# A minibinder against universal stress protein E

The binder covers an exposed strand edge of universal stress protein E from Planctomycetota, with a largely hydrophobic patch on one side and a loop on the other.

Target sequence: MPWSINKPVLVPFDFSEPSHAAIDKALEMVEDRSQVHVLHVLPIFVPLAPEGIPIEWSDDQRRIDQAMDLLKKEFAEKRYGGITEEVMIGDPGTVCADRAEQIEAGLIIVPSHGRSGLTRLLLGSVAERIVRLAKSPVLVLKI

Starting 65-residue binder: DEERAAIDFDHEGNDYFLYKINGKYFAFNLNKDELKEFETLQDFLDYVESLDEEIADFAKYVFGQ

Predicted complex (target, then binder):
């Protein structure tokens, strides 16, 4: 392998083709597929009664379990065996940056739909937050 | 043509963006709003190495393909 990273690589994932491309890129950079940590972040959800009144009860664990099932099905089709999969709830930028620090990631890989620009990198809102908040290097992949 | 990748990293409290456009290499310091331009990959990598040797190795992988 001409070049590889010996630390975890975090890949924020949203089931899109750009986020699949980010996984493929991460797999090129590691010698052990378990170094690739794929993280899907669910939005914070406060359920409302029919009248719009907030309900105190939240079933976050059920939401996490359902999303994890979707990840496993998606990854079986793409043959991503051996990667580390996680689902968390919160703000995607903050959660991803915090998780990268917790696992001592050497890299975060994010897709971005950037426009052509002379002097600026144009990022999506989640990618911009990750770049701004992360303490690890970030590889931004333009689509 | 724009390149398909950019690298963001921190060095001593400064955020840097590394990228390539039209065969030239750039290091942009977001905190100081300072842009450095390099005509060759080697000059670019030498500069990046002066900031962080591991990032320089990574930049060689990303931009040397």
């Amino acid at each position: 392998m001409p070049w590889s990273i010996n630390k975890p690589v975090l890949v924020p994932f949203d089931f899109s083709e750009p986020s699949h491309a980010a996984i493929d890129k991460a797999l090129e950079m590691v010698e052990d597929r378990s170094q690739v940590h794929v993280l899907h972040v669910l939005p914070i959800f406060v359920p409302l009664a029919p009248e719009g009144i907030p309900i105190e009860w939240s079933d976050d664990q059920r939401r996490i379990d359902q999303a994890m099932d979707l990840l496993k099905k998606e990854f079986a089709e793409k043959r991503y065996g051996g990667i580390t999969e996680e689902v968390m709830i919160g703000d995607p930028g903050t959660v991803c940056a915090d998780r990268a620090e917790q696992i001592e990631a050497g890299l975060i890989i994010v897709p971005s739909h950037g426009r052509s620009g002379l002097t600026r990198l144009l990022l999506g809102s989640v990618a911009e937050r990750i770049v701004r908040l992360a303490k690890s290097p970030v590889l931004v992949l333009k689509i | 043509d724009e390149e398909r990748a950019a690298i963001d990293f921190d060095h001593e409290g400064n955020d840097y963006f590394l990228y390539k456009i039209n065969g030239k290499y750039f290091a942009f310091n977001l905190n100081k709003d300072e842009l450095k331009e390099f005509e060759t990959l080697q000059d670019f990598l030498d500069y990046v190495e002066s900031l962080d040797e591991e990032i320089a190795d990574f930049a060689k992988y990303v931009f040397g393909q």

All structures and binding changes here come from computation rather than experiment. Each candidate is built on, and compared with, the best so far: the working design.

## The second helix and the hydrophobic patch

The first candidate is Glu2Val + Ile21His + Phe58Tyr. Binder Glu2 contacts target Ser116 and Gly117, Ile21 grazes target Leu118, and Phe58 lies against target Trp3, Met29, Leu107 and Leu139. The combination badly hurts predicted binding. No reliable bound arrangement emerges, so contacts cannot tell us why.

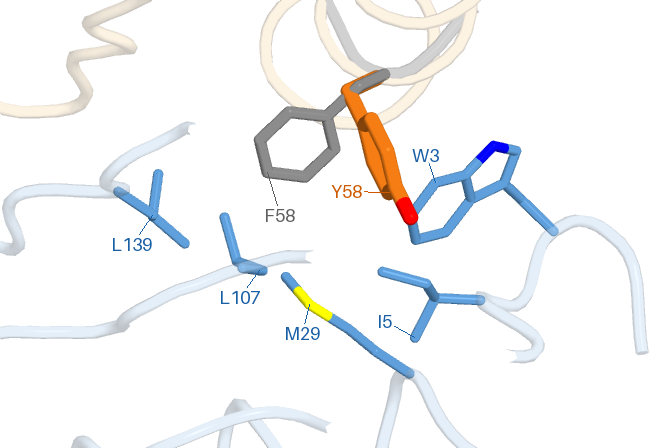
Phe58Tyr overlaid on the earlier pose, with the old side chain gray, the new orange, and target residues including Trp3 and Leu107 blue. Here and below, any dashes link polar atoms that lie close in one sampled model; a bond that most other predictions lack is treated as absent in the text.

Glu2Gln + Phe58Trp + Tyr61Asn revisits two of those positions and adds binder Tyr61, which rests on target Trp3 and Met29. This likely makes a much looser binder. It cannot be placed confidently; crowding at 58 or losing the ring at 61 might contribute.

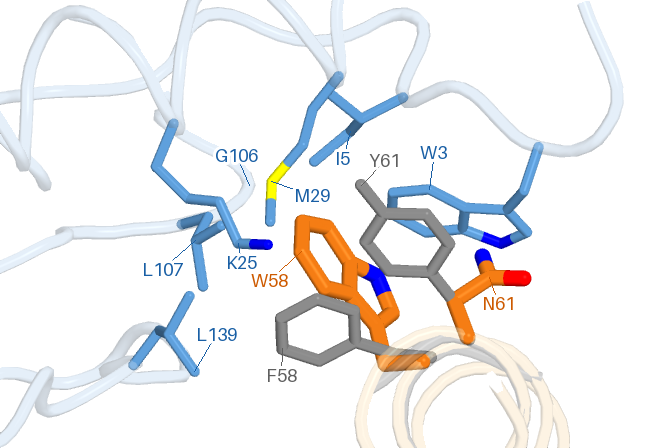
Phe58Trp + Tyr61Asn overlaid on the earlier pose, near target Trp3 and Met29.

Ile7Ala + Glu54Tyr + Tyr61Phe changes that ring again, along with binder Ile7, which brushes target Val138 and Leu139, and Glu54, which has no steady partner. Predicted affinity falls sharply. Without a dependable pose, the cause stays open.

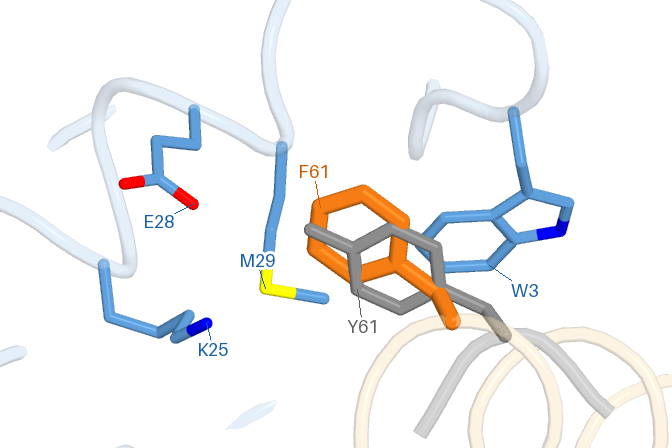
Tyr61Phe beside target Trp3, Glu28 and Met29.

Phe9Met + Phe58Val replaces one binder ring with no steady contact and another on the patch. The modelled grip is about the same. Met9 remains unengaged, and Val58 keeps only target Trp3, while binder Glu54 gains a salt bridge to target Lys7 that may offset the lost packing.

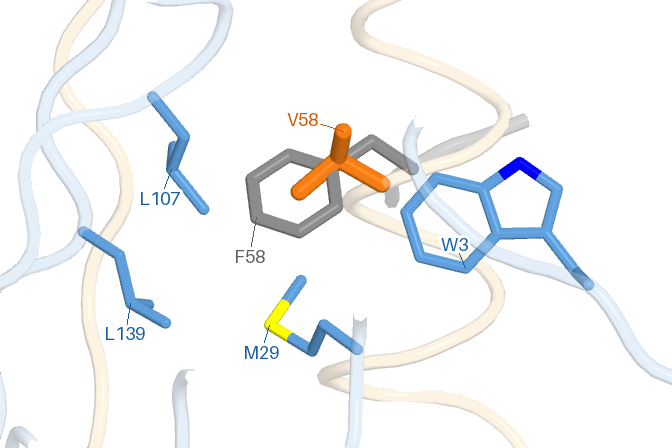
Phe58Val with target Trp3, Met29, Leu107 and Leu139.

## The strand edge and its flanks

In Asp8Phe + Asp10Arg, binder Asp8 touches target Val131 and pairs backbones with Val138, while Asp10 has no steady contact. The candidate is predicted to far outperform the working design, and replaces it. Phe8 keeps the pairing and packs against both valines; Arg10 hydrogen-bonds to the backbone of target Val131, Arg132 and Ala134. A ring plausibly suits valines better than a carboxylate does, and arginine can donate to carbonyls at a helix end, but I cannot divide the credit.

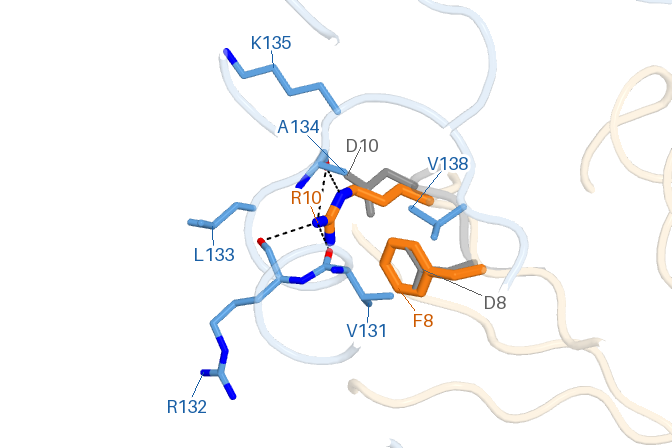
Asp8Phe + Asp10Arg near target Val131, Arg132, Ala134 and Val138.

Arg10Pro + Phe58Tyr alters that hydrogen-bonding arginine and the ring on the patch. The predicted advantage goes to the working design. Tyr58 reaches the backbone of target Gly106, but the pose shifts and Pro10 merely rests on target Lys135. Proline cannot donate hydrogen bonds and fits strands poorly, which may explain the loss.

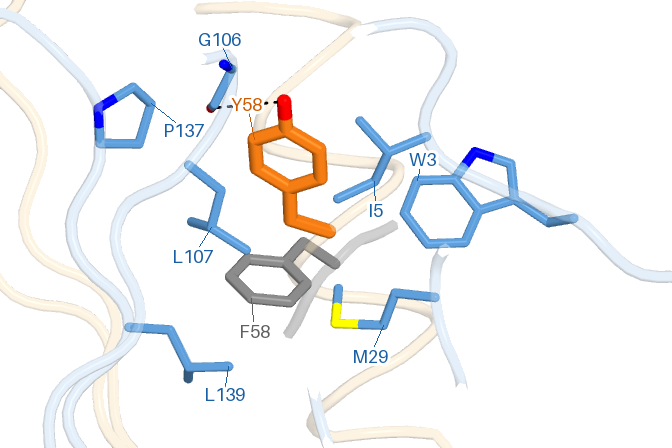
Phe58Tyr among target Trp3, Ile5, Gly106 and Pro137.

Next is Phe26Ser + Asp57Ala + Phe58Asn. Binder Phe26 now touches target Thr119, Asp57 skims target Trp3, and Phe58 covers the patch. Computed binding suffers. In a shifted pose, Ser26 loses contact, and Ala57 and Asn58 reach only target Trp3. Trading two rings for small polar groups probably sacrifices hydrophobic burial.

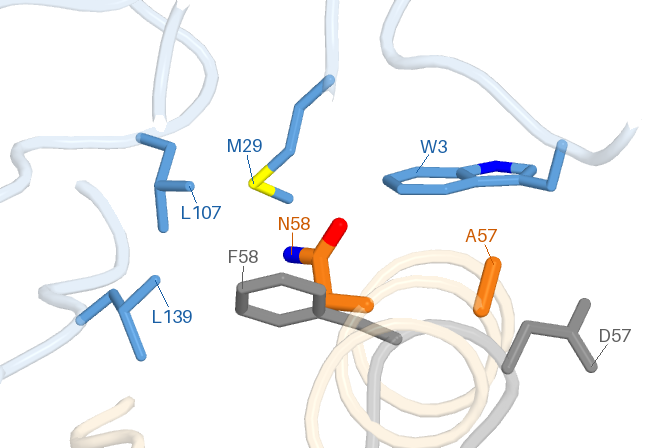
Asp57Ala + Phe58Asn near target Trp3 and Met29.

Phe26Arg + Tyr61Val replaces the ring on target Thr119 and the tyrosine on target Trp3 and Met29, which now also hydrogen-bonds to target Glu28. The binder is likely looser. The pose moves, Arg26 finds no steady partner, and Val61 retains only Trp3, perhaps being too short to span the patch.

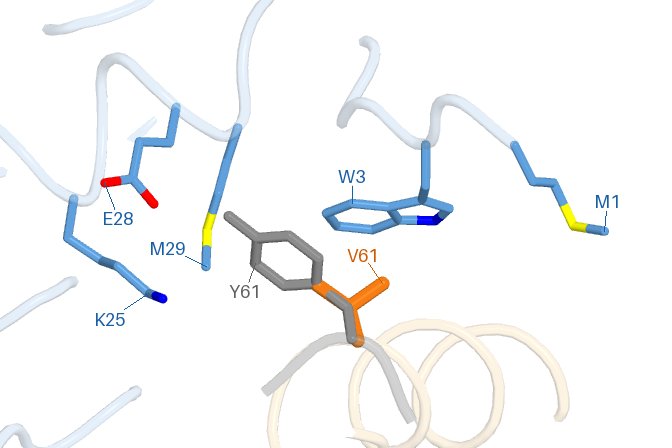
Tyr61Val with target Trp3, Glu28 and Met29.

Asn22Phe + Glu54Val + Phe58Tyr changes a glancing contact with target Leu118, an unengaged glutamate and the ring on the patch. Expected affinity is essentially unchanged. Phe22 settles against Leu118 and Tyr58 bonds to target Gly106, but binder Tyr19 loses target Thr119 and Arg120, so gains and losses may cancel.

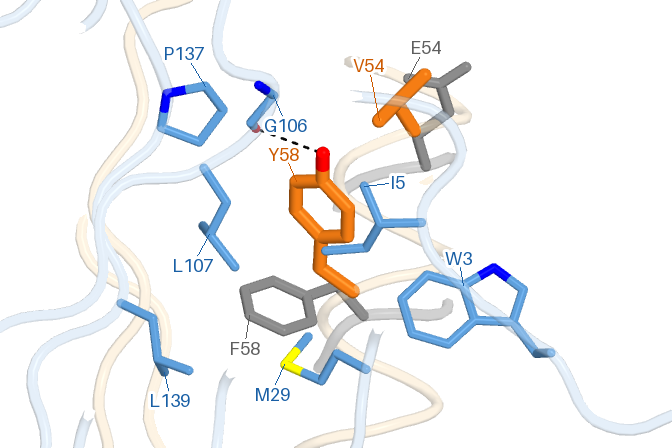
Glu54Val + Phe58Tyr near target Trp3, Gly106 and Pro137.

In Arg4Met + Phe58Lys, binder Arg4 pairs backbones with target Lys142, and Phe58 again starts on the patch. The modelled grip is far worse. Met4 preserves the pairing, but the pose shifts and Lys58 keeps only target Trp3 and Leu107. Since valine was tolerated with less contact, I suspect the cost of placing a charge among hydrophobic residues.

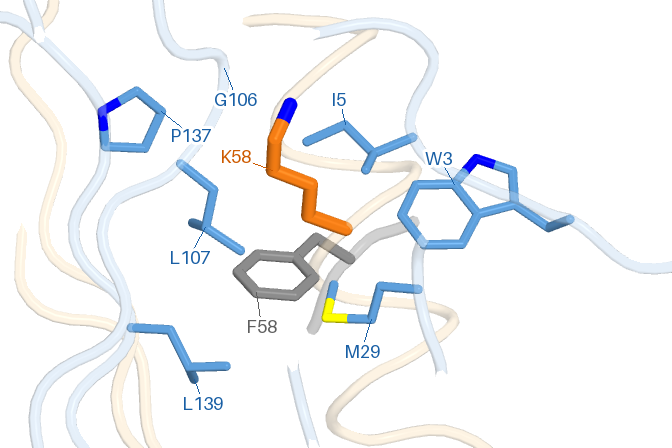
Phe58Lys among target Trp3, Met29, Leu107 and Leu139.

Arg4Trp + Ala5Leu + Ala6Leu runs along the strand edge, where binder Arg4 and Ala6 pair with target Lys142 and Val140, and Ala5 lightly touches target Leu139 through Leu141. The candidate is predicted to underperform the working design. Both backbone bonds survive and every new side chain finds packing, yet binder Tyr19 loses the target loop. The contacts do not clearly explain the decline.

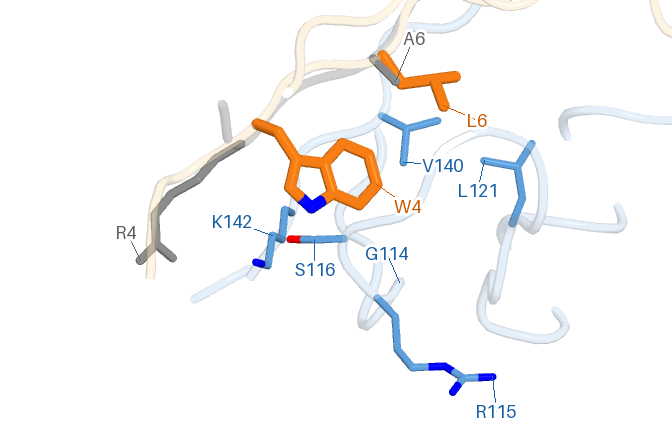
Arg4Trp + Ala6Leu beside target Leu121, Val140 and Lys142.

Ile55Tyr + Val62Tyr enlarges two helix residues that sit on target Pro137 and Leu139, respectively. The computed comparison strongly favors the working design. No trustworthy pose results; possibly these sites lack room for tyrosine.

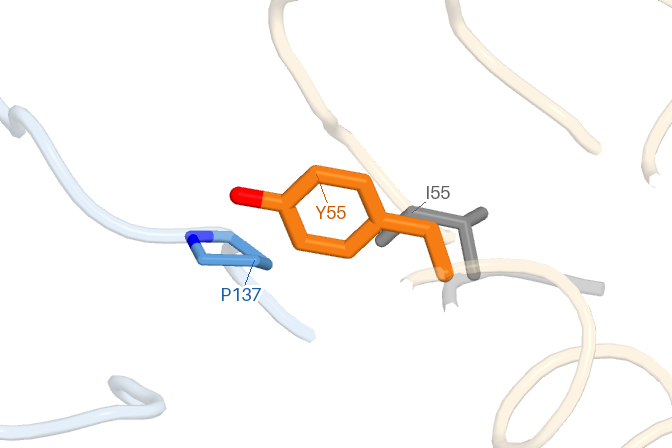
Ile55Tyr overlaid on the earlier pose, beside target Pro137.

Asp1Ser + Phe8Tyr changes the binder's unengaged first residue and its ring on target Val131 and Val138. This neither helps nor hurts predicted binding. Ser1 stays free, and Tyr8 adds a hydrogen bond to the Val131 backbone, while binder Arg10 loses its bonds to target Val131 and Arg132. One donor seems to displace another.

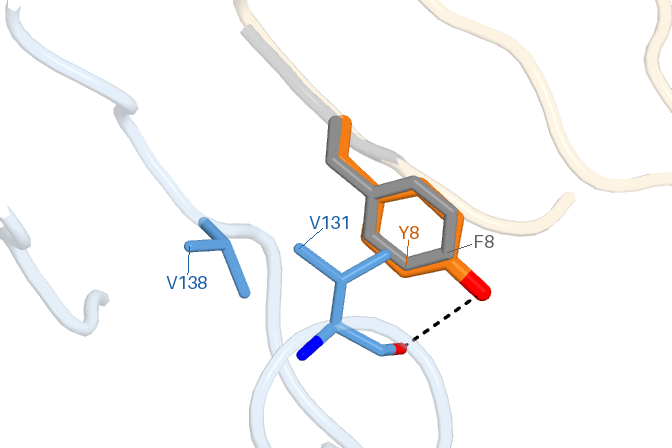
Phe8Tyr with target Val131 and Val138.

## Around target Trp3 and the loop

In Ala5Met + Phe58Tyr + Tyr61Phe, binder Ala5 barely reaches the target strand, while both rings lie on target Trp3 and Met29. The result is likely a tighter binder, and becomes the working design. Met5 meets target Leu141, Tyr58 reaches target Ile5 and Pro137 and bonds to the Gly106 backbone, and Phe61 covers target Trp3, Glu28 and Met29. Binder Glu54 also bridges to target Lys7. Broader packing may be responsible, though both ring substitutions also appeared in losing candidates.

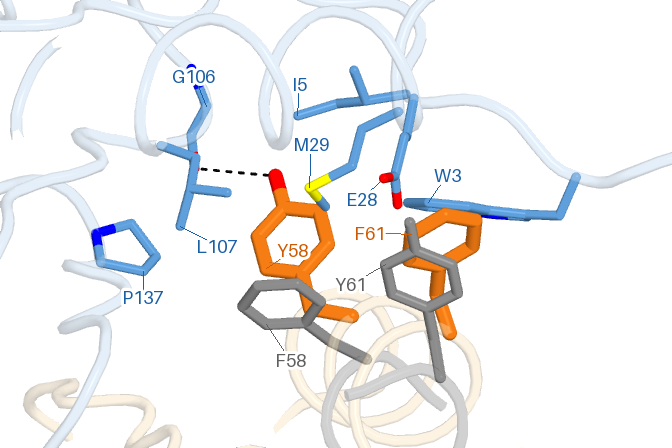
Phe58Tyr + Tyr61Phe near target Trp3, Glu28, Met29 and Gly106.

Arg4Val + Tyr58Trp replaces the arginine alongside target Lys142 and the tyrosine bonded to target Gly106. Computed affinity drops steeply. Val4 keeps its contacts; Trp58 still covers the patch but lacks the hydrogen bond, and binder Phe8 loses its packing with target Val138. The larger ring may fit awkwardly, although Val4 could share the blame.

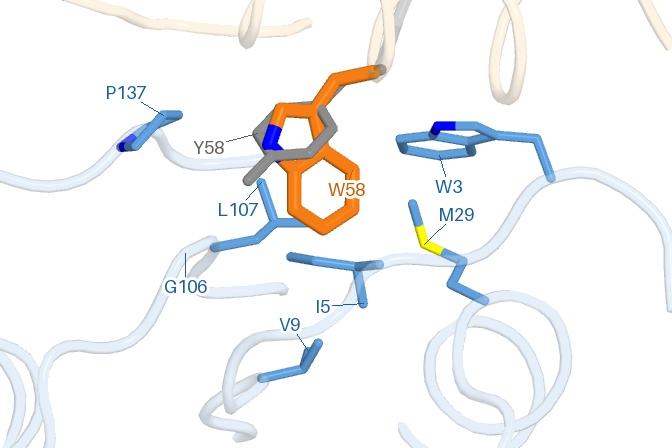
Tyr58Trp among target Trp3, Ile5, Met29 and Gly106.

Phe17Arg + Tyr58Met changes that same tyrosine and the binder ring resting on target Leu121. The predicted grip improves, and both substitutions are carried forward. Arg17 hydrogen-bonds to the Leu121 backbone despite the nearby positive charge of target Arg120, and binder Glu2 gains a salt bridge to target Lys142. Met58 touches just target Trp3 and Leu107, so the Gly106 bond appears dispensable. The new polar contacts or methionine's flexibility could account for the gain.

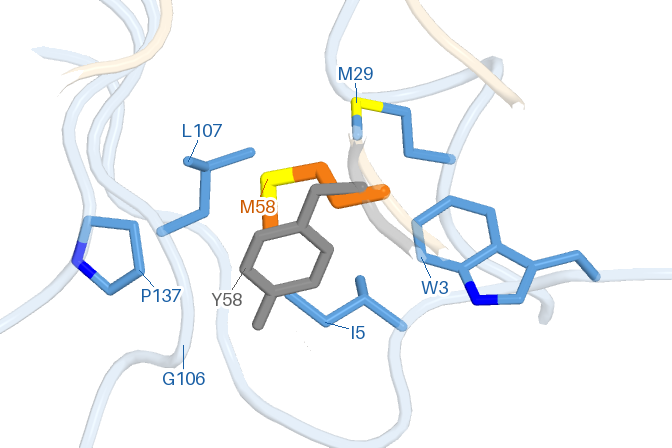
Tyr58Met with target Trp3, Gly106 and Leu107.

In Phe9Met + Asp57Met + Gln65Tyr, binder Phe9 now contacts target Pro137, Asp57 leans on target Trp3, and Gln65 has no steady partner. The candidate is predicted to match the working design. Met9 lets go of Pro137, Met57 keeps Trp3 and Tyr65 stays unengaged, suggesting that these positions are peripheral.

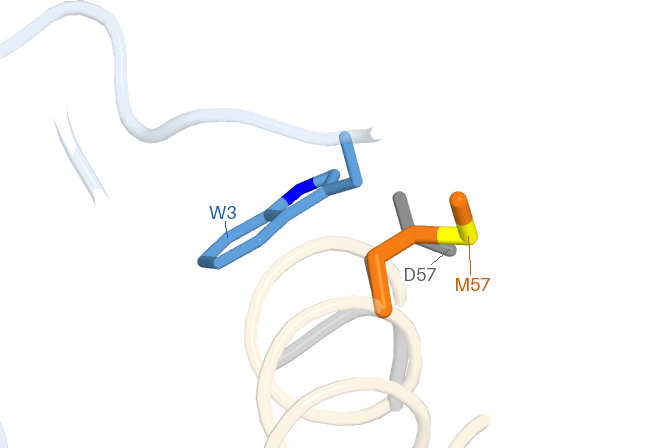
Asp57Met beside target Trp3.

Arg4Lys + Ile21Met alters the backbone partner of target Lys142 and an isoleucine now against target Thr119. Predicted binding is a tie, so the working design stands. Lys4 keeps the pairing, and Met21 moves onto target Gly117 and Leu118. Added loop contacts may balance the loss of binder Glu2's salt bridge.

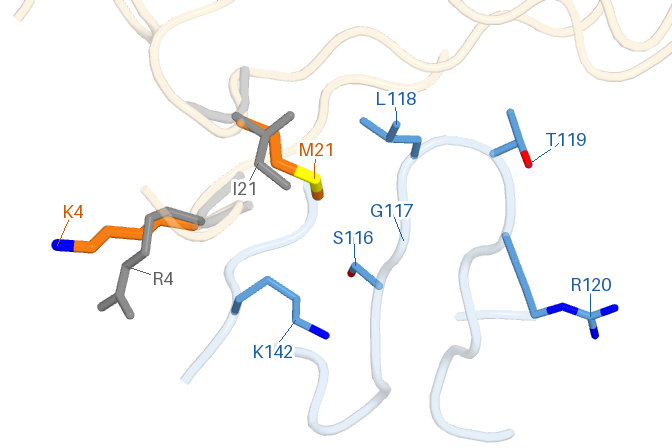
Arg4Lys + Ile21Met near target Gly117, Leu118, Thr119 and Lys142.

## The interface as a whole

The best design carries Ala5Met + Asp8Phe + Asp10Arg + Phe17Arg + Phe58Met + Tyr61Phe and is predicted to bind far better than the start.

Its sequence: DEERMAIFFRHEGNDYRLYKINGKYFAFNLNKDELKEFETLQDFLDYVESLDEEIADMAKFVFGQ

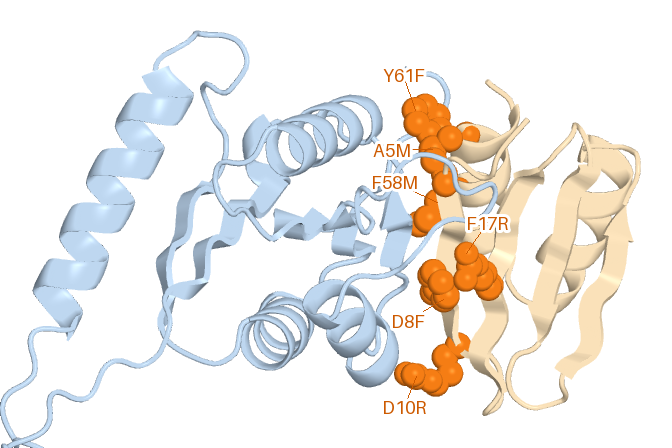
The final complex, with the target pale blue, the binder pale orange, and side chains that differ from the start as orange spheres.

Because substitutions always came in groups, individual preferences are inferences. The predictions favor backbone pairing from binder positions 4, 6 and 8 to target Lys142, Val140 and Val138. Around that frame they favor an aromatic ring at 8 against target Val131, arginine at 10 for the backbone at the target's helix end, and methionine at 5 on target Leu141. Arginine at 17 can engage the target loop's backbone.

Over target Trp3 and its neighbors, they favor phenylalanine at binder 61 and an uncharged, largely hydrophobic residue at 58, whether methionine, phenylalanine or tyrosine, with aliphatic residues kept at 55 and 62. They argue against tryptophan, lysine or asparagine at 58, small residues at 61, polar replacements at 26, proline at 10, tyrosines at both 55 and 62, and bulky hydrophobic residues throughout positions 4 to 6.